# Nanobody variants against trehalose-6-phosphate hydrolase

Target, trehalose-6-phosphate hydrolase from Gammaproteobacteria: MSPSVFYTYQKLIALRKQEAVLTWGDYQDLLPNSPVLWCYRREWKGQTLLVIANLSRETQPWQPGKMLGNWQLVMHNYEEASPQPCAMTLRPFEAVWWLQK

Starting nanobody, numbered sequentially along the chain: EVQLVESGGRLVRTGGSLRLSCAASGFIFRLAIMGWFRQAPGKEREVVAAINILAGATTHASFVKGRFTISRDNAKNTVYLQMNSLKPEDTAVYYCAAVPMSSSGSDKEAAYWGQGTQVTVSS

Predicted starting complex, target first:
Amino acid sequence: MSPSVFYTYQKLIALRKQEAVLTWGDYQDLLPNSPVLWCYRREWKGQTLLVIANLSRETQPWQPGKMLGNWQLVMHNYEEASPQPCAMTLRPFEAVWWLQK
Amino acid sequence: EVQLVESGGRLVRTGGSLRLSCAASGFIFRLAIMGWFRQAPGKEREVVAAINILAGATTHASFVKGRFTISRDNAKNTVYLQMNSLKPEDTAVYYCAAVPMSSSGSDKEAAYWGQGTQVTVSS
Repeated sequence: MSPSVFYTYQKLIALRKQEAVLTWGDYQDLLPNSPVLWCYRREWKGQTLLVIANLSRETQPWQPGKMLGNWQLVMHNYEEASPQPCAMTLRPFEAVWWLQK
Repeated sequence: EVQLVESGGRLVRTGGSLRLSCAASGFIFRLAIMGWFRQAPGKEREVVAAINILAGATTHASFVKGRFTISRDNAKNTVYLQMNSLKPEDTAVYYCAAVPMSSSGSDKEAAYWGQGTQVTVSS
């Protein structure tokens, strides 16, 4: 098993401990009118999951506004991703998940 | 290697229904965003619907509001697109796409695509 595959399974195991917020949390689409960006959050018992995905082959600007609190970067498909949800440019099909407790 | 195999596209009448399937392999299915895209002749490929496989959260393009539903079957590593109330404007090649969240290997592709399945809606 390669190091990157092993690391990915470790992240999956950690995310399973947070499974309630991932699946049962209150869902809100934060960009319902965007044809290319999918931004949503789920909230469960004080925990918040935030997901942003660029569903296009073009770079896309994202302006999330103020994101209060400290966020933990928990999943990303490009090797480097912003540790906090802030204004940024998303690369083609870039997806990032953050968790706040 | 990532493989996405679409099936289910065919000719249907206006008002009809169709279900597309996309069987996936070569990545950790639960750690992916998957979606359906479509491309009509002379037009750019556009997102129809997407699903976060682990979370089950979905989004649908406004132009399919209430007519199409994306879903998944984790046991079969398969994503579906249920298409109801079909219109001639829905005629296109439909592509399954996968955005794996794993950072395995040196693969620089952020998204992977199936070969497409043709949906044709006649008047």

All structures and binding effects here are computed predictions, not measurements.

## 1. M101L

M101L is flagged as probably binding far more loosely than the parent sequence. In the binder's CDR3, M101 nestles against target M75, H76, N77 and W97, whereas the leucine variant has no reliable placement on the target. Both residues are hydrophobic, so shape is the likely issue: leucine forks where methionine is slender and flexible. M101 stays.

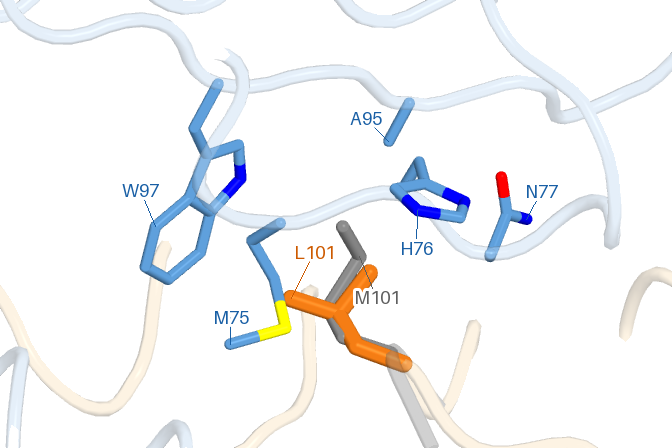
Binder M101L laid onto the parent pose near target M75, H76 and W97, with the old side chain gray, the new one orange and target residues blue. Dashes in these pictures mark polar contacts in a single prediction; the discussion ignores those that don't recur across predictions.

## 2. S104Y

If S104Y is introduced, the predicted verdict for binding is severe impairment. S104 in CDR3 only grazes target S4, and with tyrosine the model cannot settle on a bound arrangement. Little direct contact is at stake, so the large ring may instead crowd the interface or alter the loop. The edit is dropped.

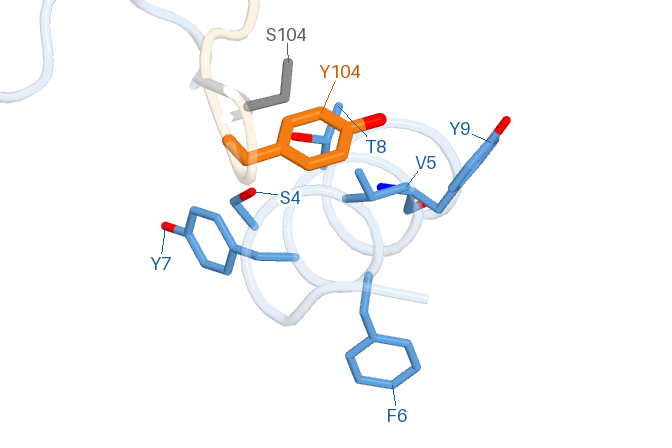
Binder S104Y overlaid on the parent pose, with target residues S4 through Y9.

## 3. A57L

For the binder carrying A57L, modeled association is strongly disfavored relative to the parent sequence. The methyl group of A57 in CDR2 fits against the target's aromatic Y27, W38 and Y40. Leucine yields no dependable complex, suggesting that these rings leave too little room for a longer side chain. Alanine is kept.

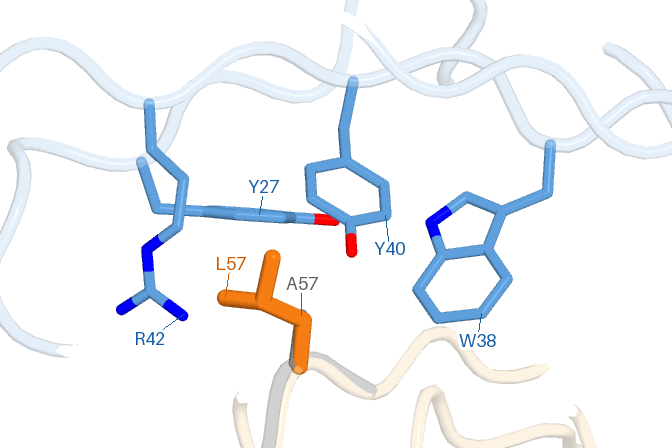
Binder A57L on the parent pose, beside target Y27, W38, Y40 and R42.

## 4. A50L

In terms of predicted binding, A50L makes the binder far inferior to the parent sequence. A50 in CDR2 rests on target W38 and L55, while the variant's position is uncertain. Leucine suits such nonpolar neighbors chemically, but its bulk probably holds the surfaces apart. The parent sequence is unchanged.

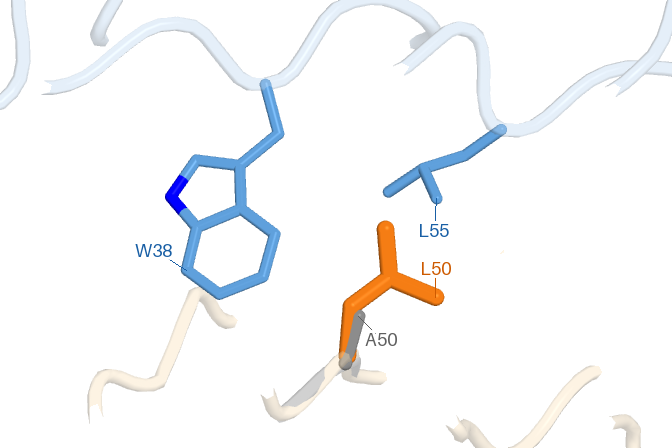
Binder A50L superimposed on the parent pose, with target W38 and L55.

## 5. S103F

Computationally, the binder carrying S103F binds very unfavorably compared with the parent sequence. S103 in CDR3 has no consistent partner on the target, and phenylalanine leaves the binder without a convincing binding mode. Lost serine contacts cannot explain this; perhaps the loop cannot accommodate a rigid ring. The edit is set aside.

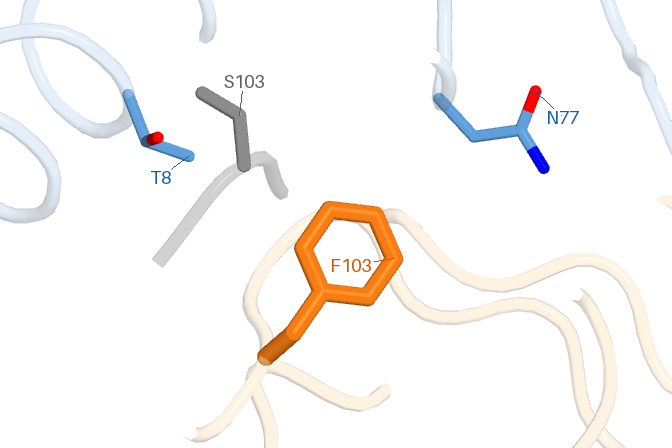
Binder S103F placed on the parent pose near target T8 and N77.

## 6. S103K

S103K is flagged for much looser predicted binding than the parent sequence. The same unengaged CDR3 serine becomes long and positively charged, and no trustworthy complex emerges. Bringing a charge to the interface without a partner could be costly, though the contacts do not establish a cause. Serine remains.

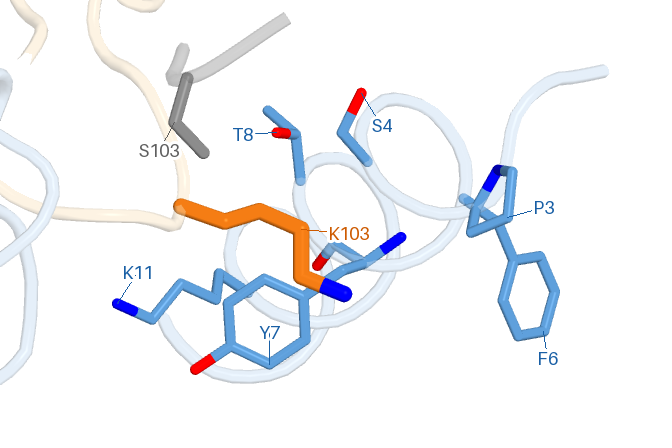
Binder S103K on the parent pose, with target residues including S4, Y7, T8 and K11.

## 7. S104L

With S104L introduced, the expected verdict is a large loss of binding. The CDR3 serine's glancing contact with target S4 gives way to a binder that cannot be placed reliably. Leucine fares like tyrosine, which points to bulk or the loss of a small polar group more than to aromaticity. The edit is not retained.

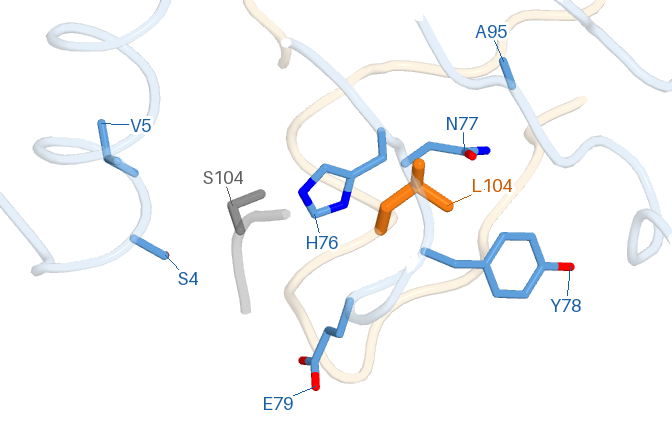
Binder S104L overlaid on the parent pose near target S4, V5 and H76 through E79.

## 8. S102N

For the S102N variant, computed association is heavily disfavored relative to the parent sequence. S102 in CDR3 just brushes target T8, and with asparagine the bound orientation is unresolved. So faint a contact explains little, although the larger amide might disturb the loop next to binder M101. S102 is kept.

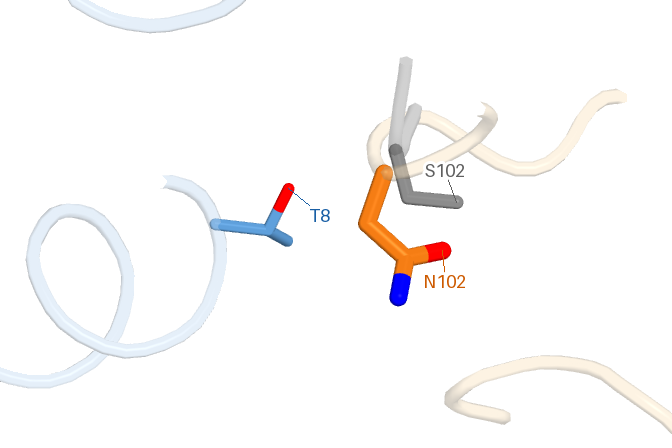
Binder S102N laid onto the parent pose beside target T8.

## 9. L31P

As a binder of this target, L31P is expected to be far inferior to the parent sequence. L31 in CDR1 makes hydrophobic contact with target M75, while the proline variant finds no well-defined fit. Proline shortens the side chain's reach, restricts the backbone and removes its amide hydrogen, any of which could contribute. Leucine stays.

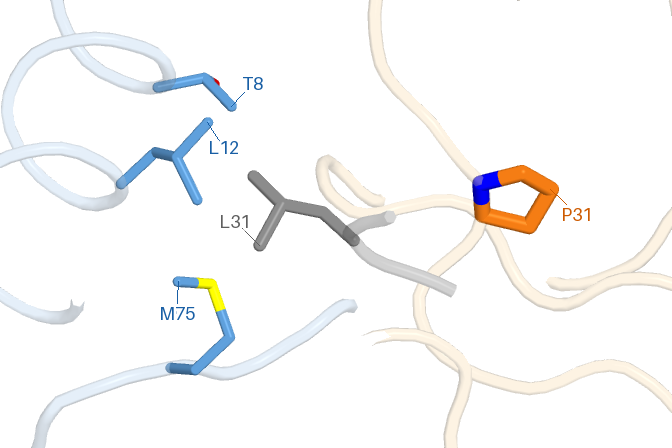
Binder L31P on the parent pose, with target T8, L12 and M75.

## 10. M101V

Computationally, M101V binds much less favorably than the parent sequence. The CDR3 methionine's fit against target M75, H76, N77 and W97 has no credible counterpart with the shorter, branched valine. Together with M101L, this suggests that the site needs reach and flexibility as well as hydrophobicity. The edit is dropped.

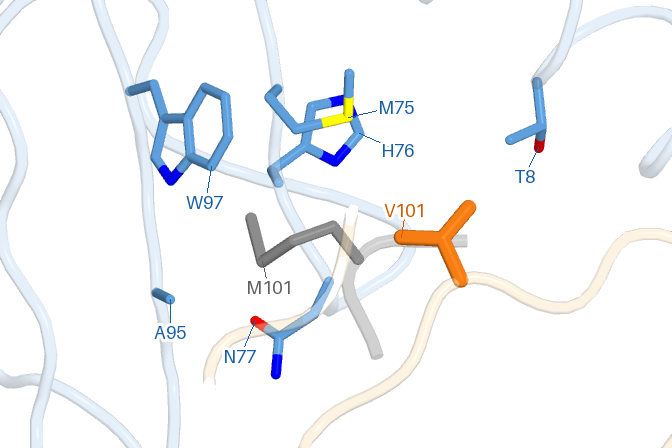
Binder M101V superimposed on the parent pose near target M75, H76, N77 and W97.

## 11. I28T

I28T is flagged as probably binding far more tightly than the parent sequence in the model. I28 in CDR1 leans on target T8, whereas the smaller, polar threonine has no lasting target contact.

The gains appear elsewhere. Binder S102 forms a hydrogen bond with target H76, backbone to backbone, while binder S103 meets target Y7 and binder A55 meets target L22. In exchange, A55 loses its backbone hydrogen bond to target R42, and binder V99 leaves target F93. Removing the isoleucine plausibly lets the nanobody settle so that CDR3 engages better. The I28T variant becomes the parent sequence.

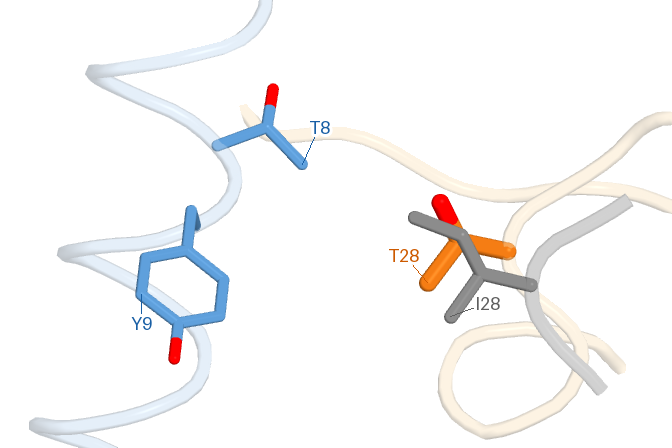
Binder I28T with target T8 and Y9.

## 12. I33W

If I33W is added, the predicted verdict is severe impairment relative to the new parent sequence. I33 in CDR1 lightly touches target W38, V51, A53, A95 and W97, while tryptophan presses on target L55 and F93.

Binder R30 gains target L12, but binder L31 loses both L12 and M75, and binder V99 shifts from target N77 to F93. The large ring seems to win its own contacts by displacing useful ones nearby. I33 is kept.

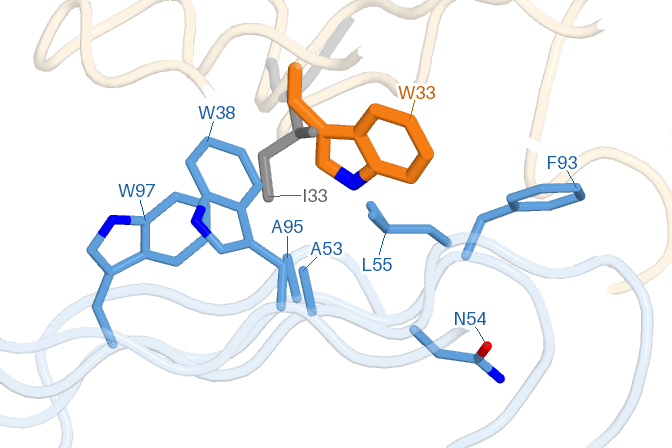
Binder I33W among target W38, A53, L55, F93 and W97.

## 13. A50Y

For the binder carrying A50Y, predicted association is strongly disfavored relative to the parent sequence. The CDR2 alanine still lies against target W38 and L55, and tyrosine produces no reliable bound structure. An aromatic and an aliphatic replacement now give the same result, consistent with a space that fits little more than a methyl group. Alanine stays.

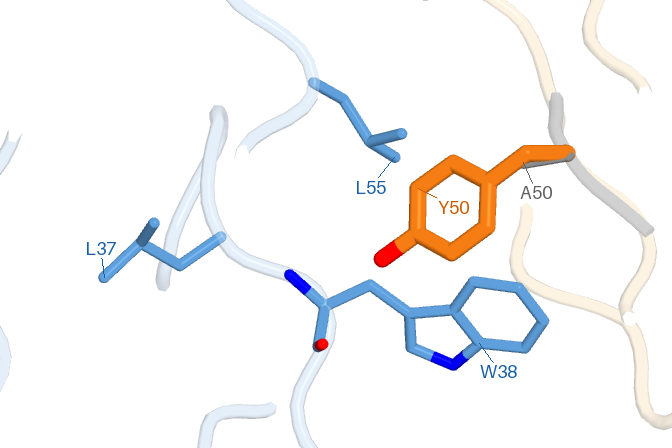
Binder A50Y overlaid on the parent pose beside target L37, W38 and L55.

## 14. S102T

In terms of modeled binding, S102T leaves the binder about on par with the parent sequence. Threonine preserves this CDR3 position's main-chain hydrogen bond with the backbone of target H76 but gives up contact with target T8. Binder L31 also loses target L12, and binder S103 loses target Y7 and K11. The hydrogen bond may matter more than these contacts. With no clear gain, the edit is not carried forward.

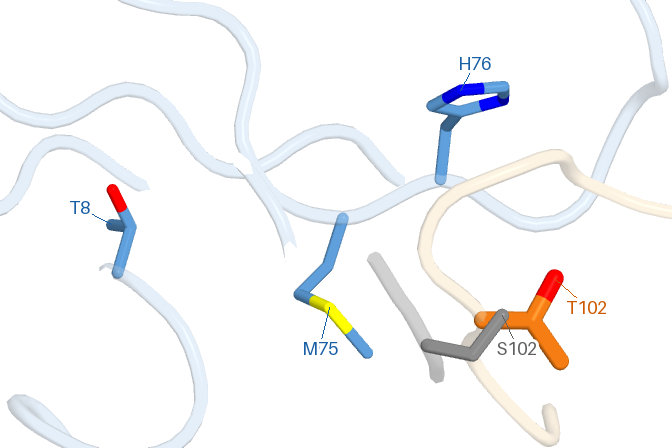
Binder S102T with target T8, M75 and H76.

## 15. S104I

Computationally, the S104I variant binds far less favorably than the parent sequence. S104 in CDR3 now skims target H76, Y78 and E79, and isoleucine leaves the complex poorly defined. As with tyrosine and leucine, the likely lesson is that this part of the loop needs a small or polar residue despite its slight contact. Serine remains.

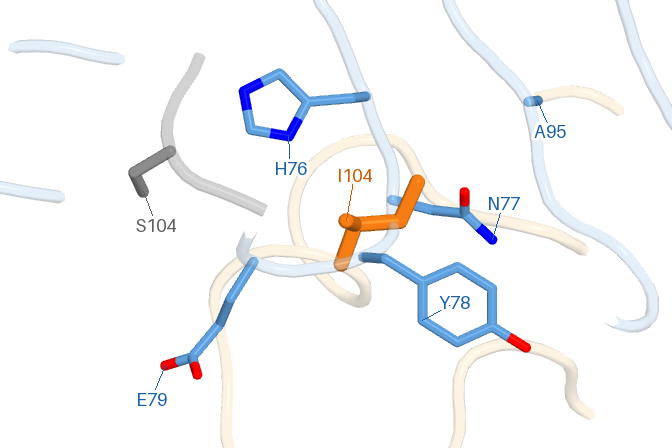
Binder S104I placed on the parent pose near target H76, N77, Y78 and E79.

## 16. S103Q

S103Q is flagged as probably indistinguishable from the parent sequence in predicted binding. Glutamine keeps this CDR3 position's backbone hydrogen bond to target H76 while losing serine's contacts with target Y7 and K11. Binder A55 trades target L22 for a backbone hydrogen bond to R42, and binder L31 loses target L12.

A flexible, neutral side chain appears acceptable, so size alone may not explain S103F and S103K. Those were made before I28T, however, which limits the comparison. The parent sequence keeps S103.

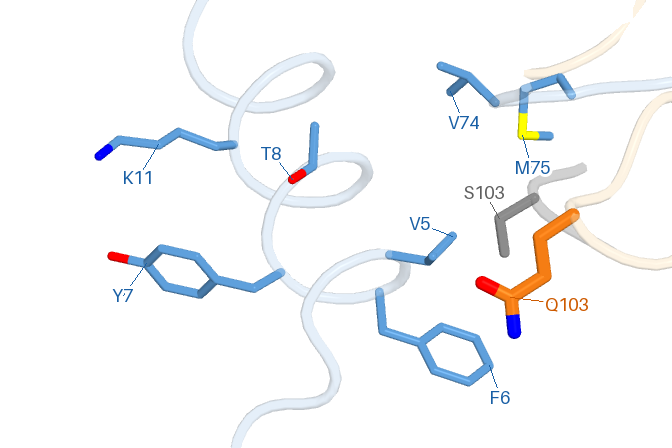
Binder S103Q with target residues including Y7, T8, K11 and M75.

## 17. A55D

If A55D is introduced, the predicted verdict for binding is improvement over the parent sequence. A55 in CDR2 touches target L22. Aspartate instead lies against target W24, Y40 and R42, hydrogen-bonds to Y40, and makes both a salt bridge and a backbone hydrogen bond with R42.

Binder L54 moves from target L22 to W24, and binder S103 loses its packing against target Y7 and K11. Pairing a carboxylate with a positive arginine and a tyrosine hydroxyl probably outweighs those losses. The edit is kept.

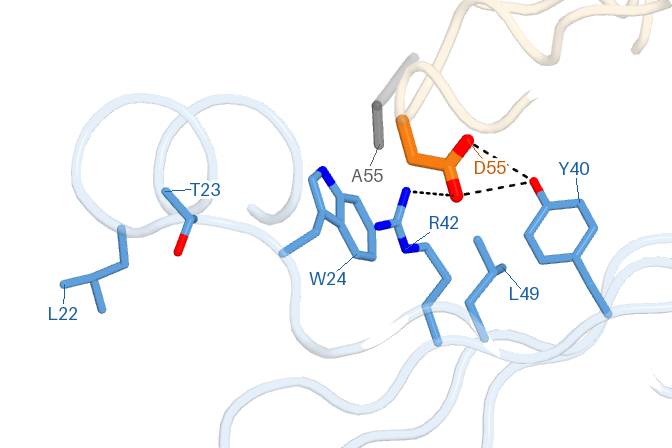
Binder A55D with target L22, W24, Y40 and R42.

## Final design

The best design overall combines I28T and A55D. It is predicted to bind far better than the start, and its interface is modeled with confidence.

Final sequence: EVQLVESGGRLVRTGGSLRLSCAASGFTFRLAIMGWFRQAPGKEREVVAAINILDGATTHASFVKGRFTISRDNAKNTVYLQMNSLKPEDTAVYYCAAVPMSSSGSDKEAAYWGQGTQVTVSS

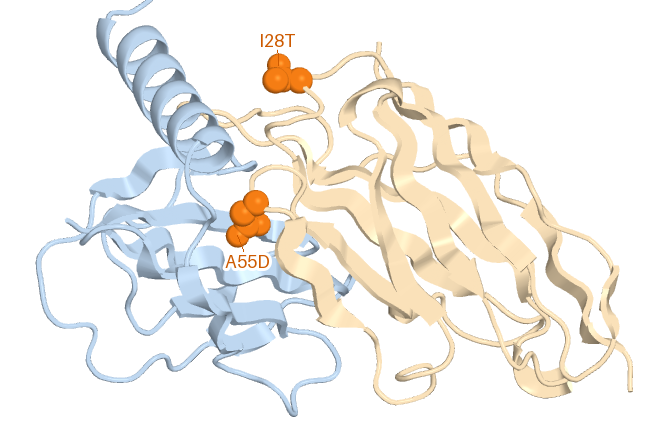
The final complex, with the target pale blue, the binder pale orange and the side chains changed by I28T and A55D as orange spheres.

## What this target wants from a binder

The predictions favor a close fit over the target's aromatic and hydrophobic strand residues. In CDR2, small alanines at 50 and 57 cover target W38 and its neighbors, N52 hydrogen-bonds to target Y40, and an acidic residue at 55 complements target R42. In CDR1, L31 lies against target Y9, L12 and M75, while threonine is preferred to isoleucine at binder position 28.

In CDR3, the models favor a long, unbranched M101 against target M75, H76, A95 and W97. Backbone hydrogen bonds link binder S102 and S103 to target H76, and binder S106 to target N77 and E79. Alongside I28T, either S102T or S103Q is tolerated without clear benefit. Framework residues F37, V47 and W113 cover the target's L55 and F93 patch, and binder E44 pairs with target R57, although no variant tests these framework positions.

The predictions argue against larger side chains at binder positions 50 and 57, tryptophan at 33, proline at 31, branched replacements at 101 and bulky hydrophobic residues at 104. S102N, S103F and S103K are also disfavored, at least in the starting sequence. Overall, they favor keeping snug positions small, preserving the backbone hydrogen bonds of CDR3 and adding charge where the target offers a partner.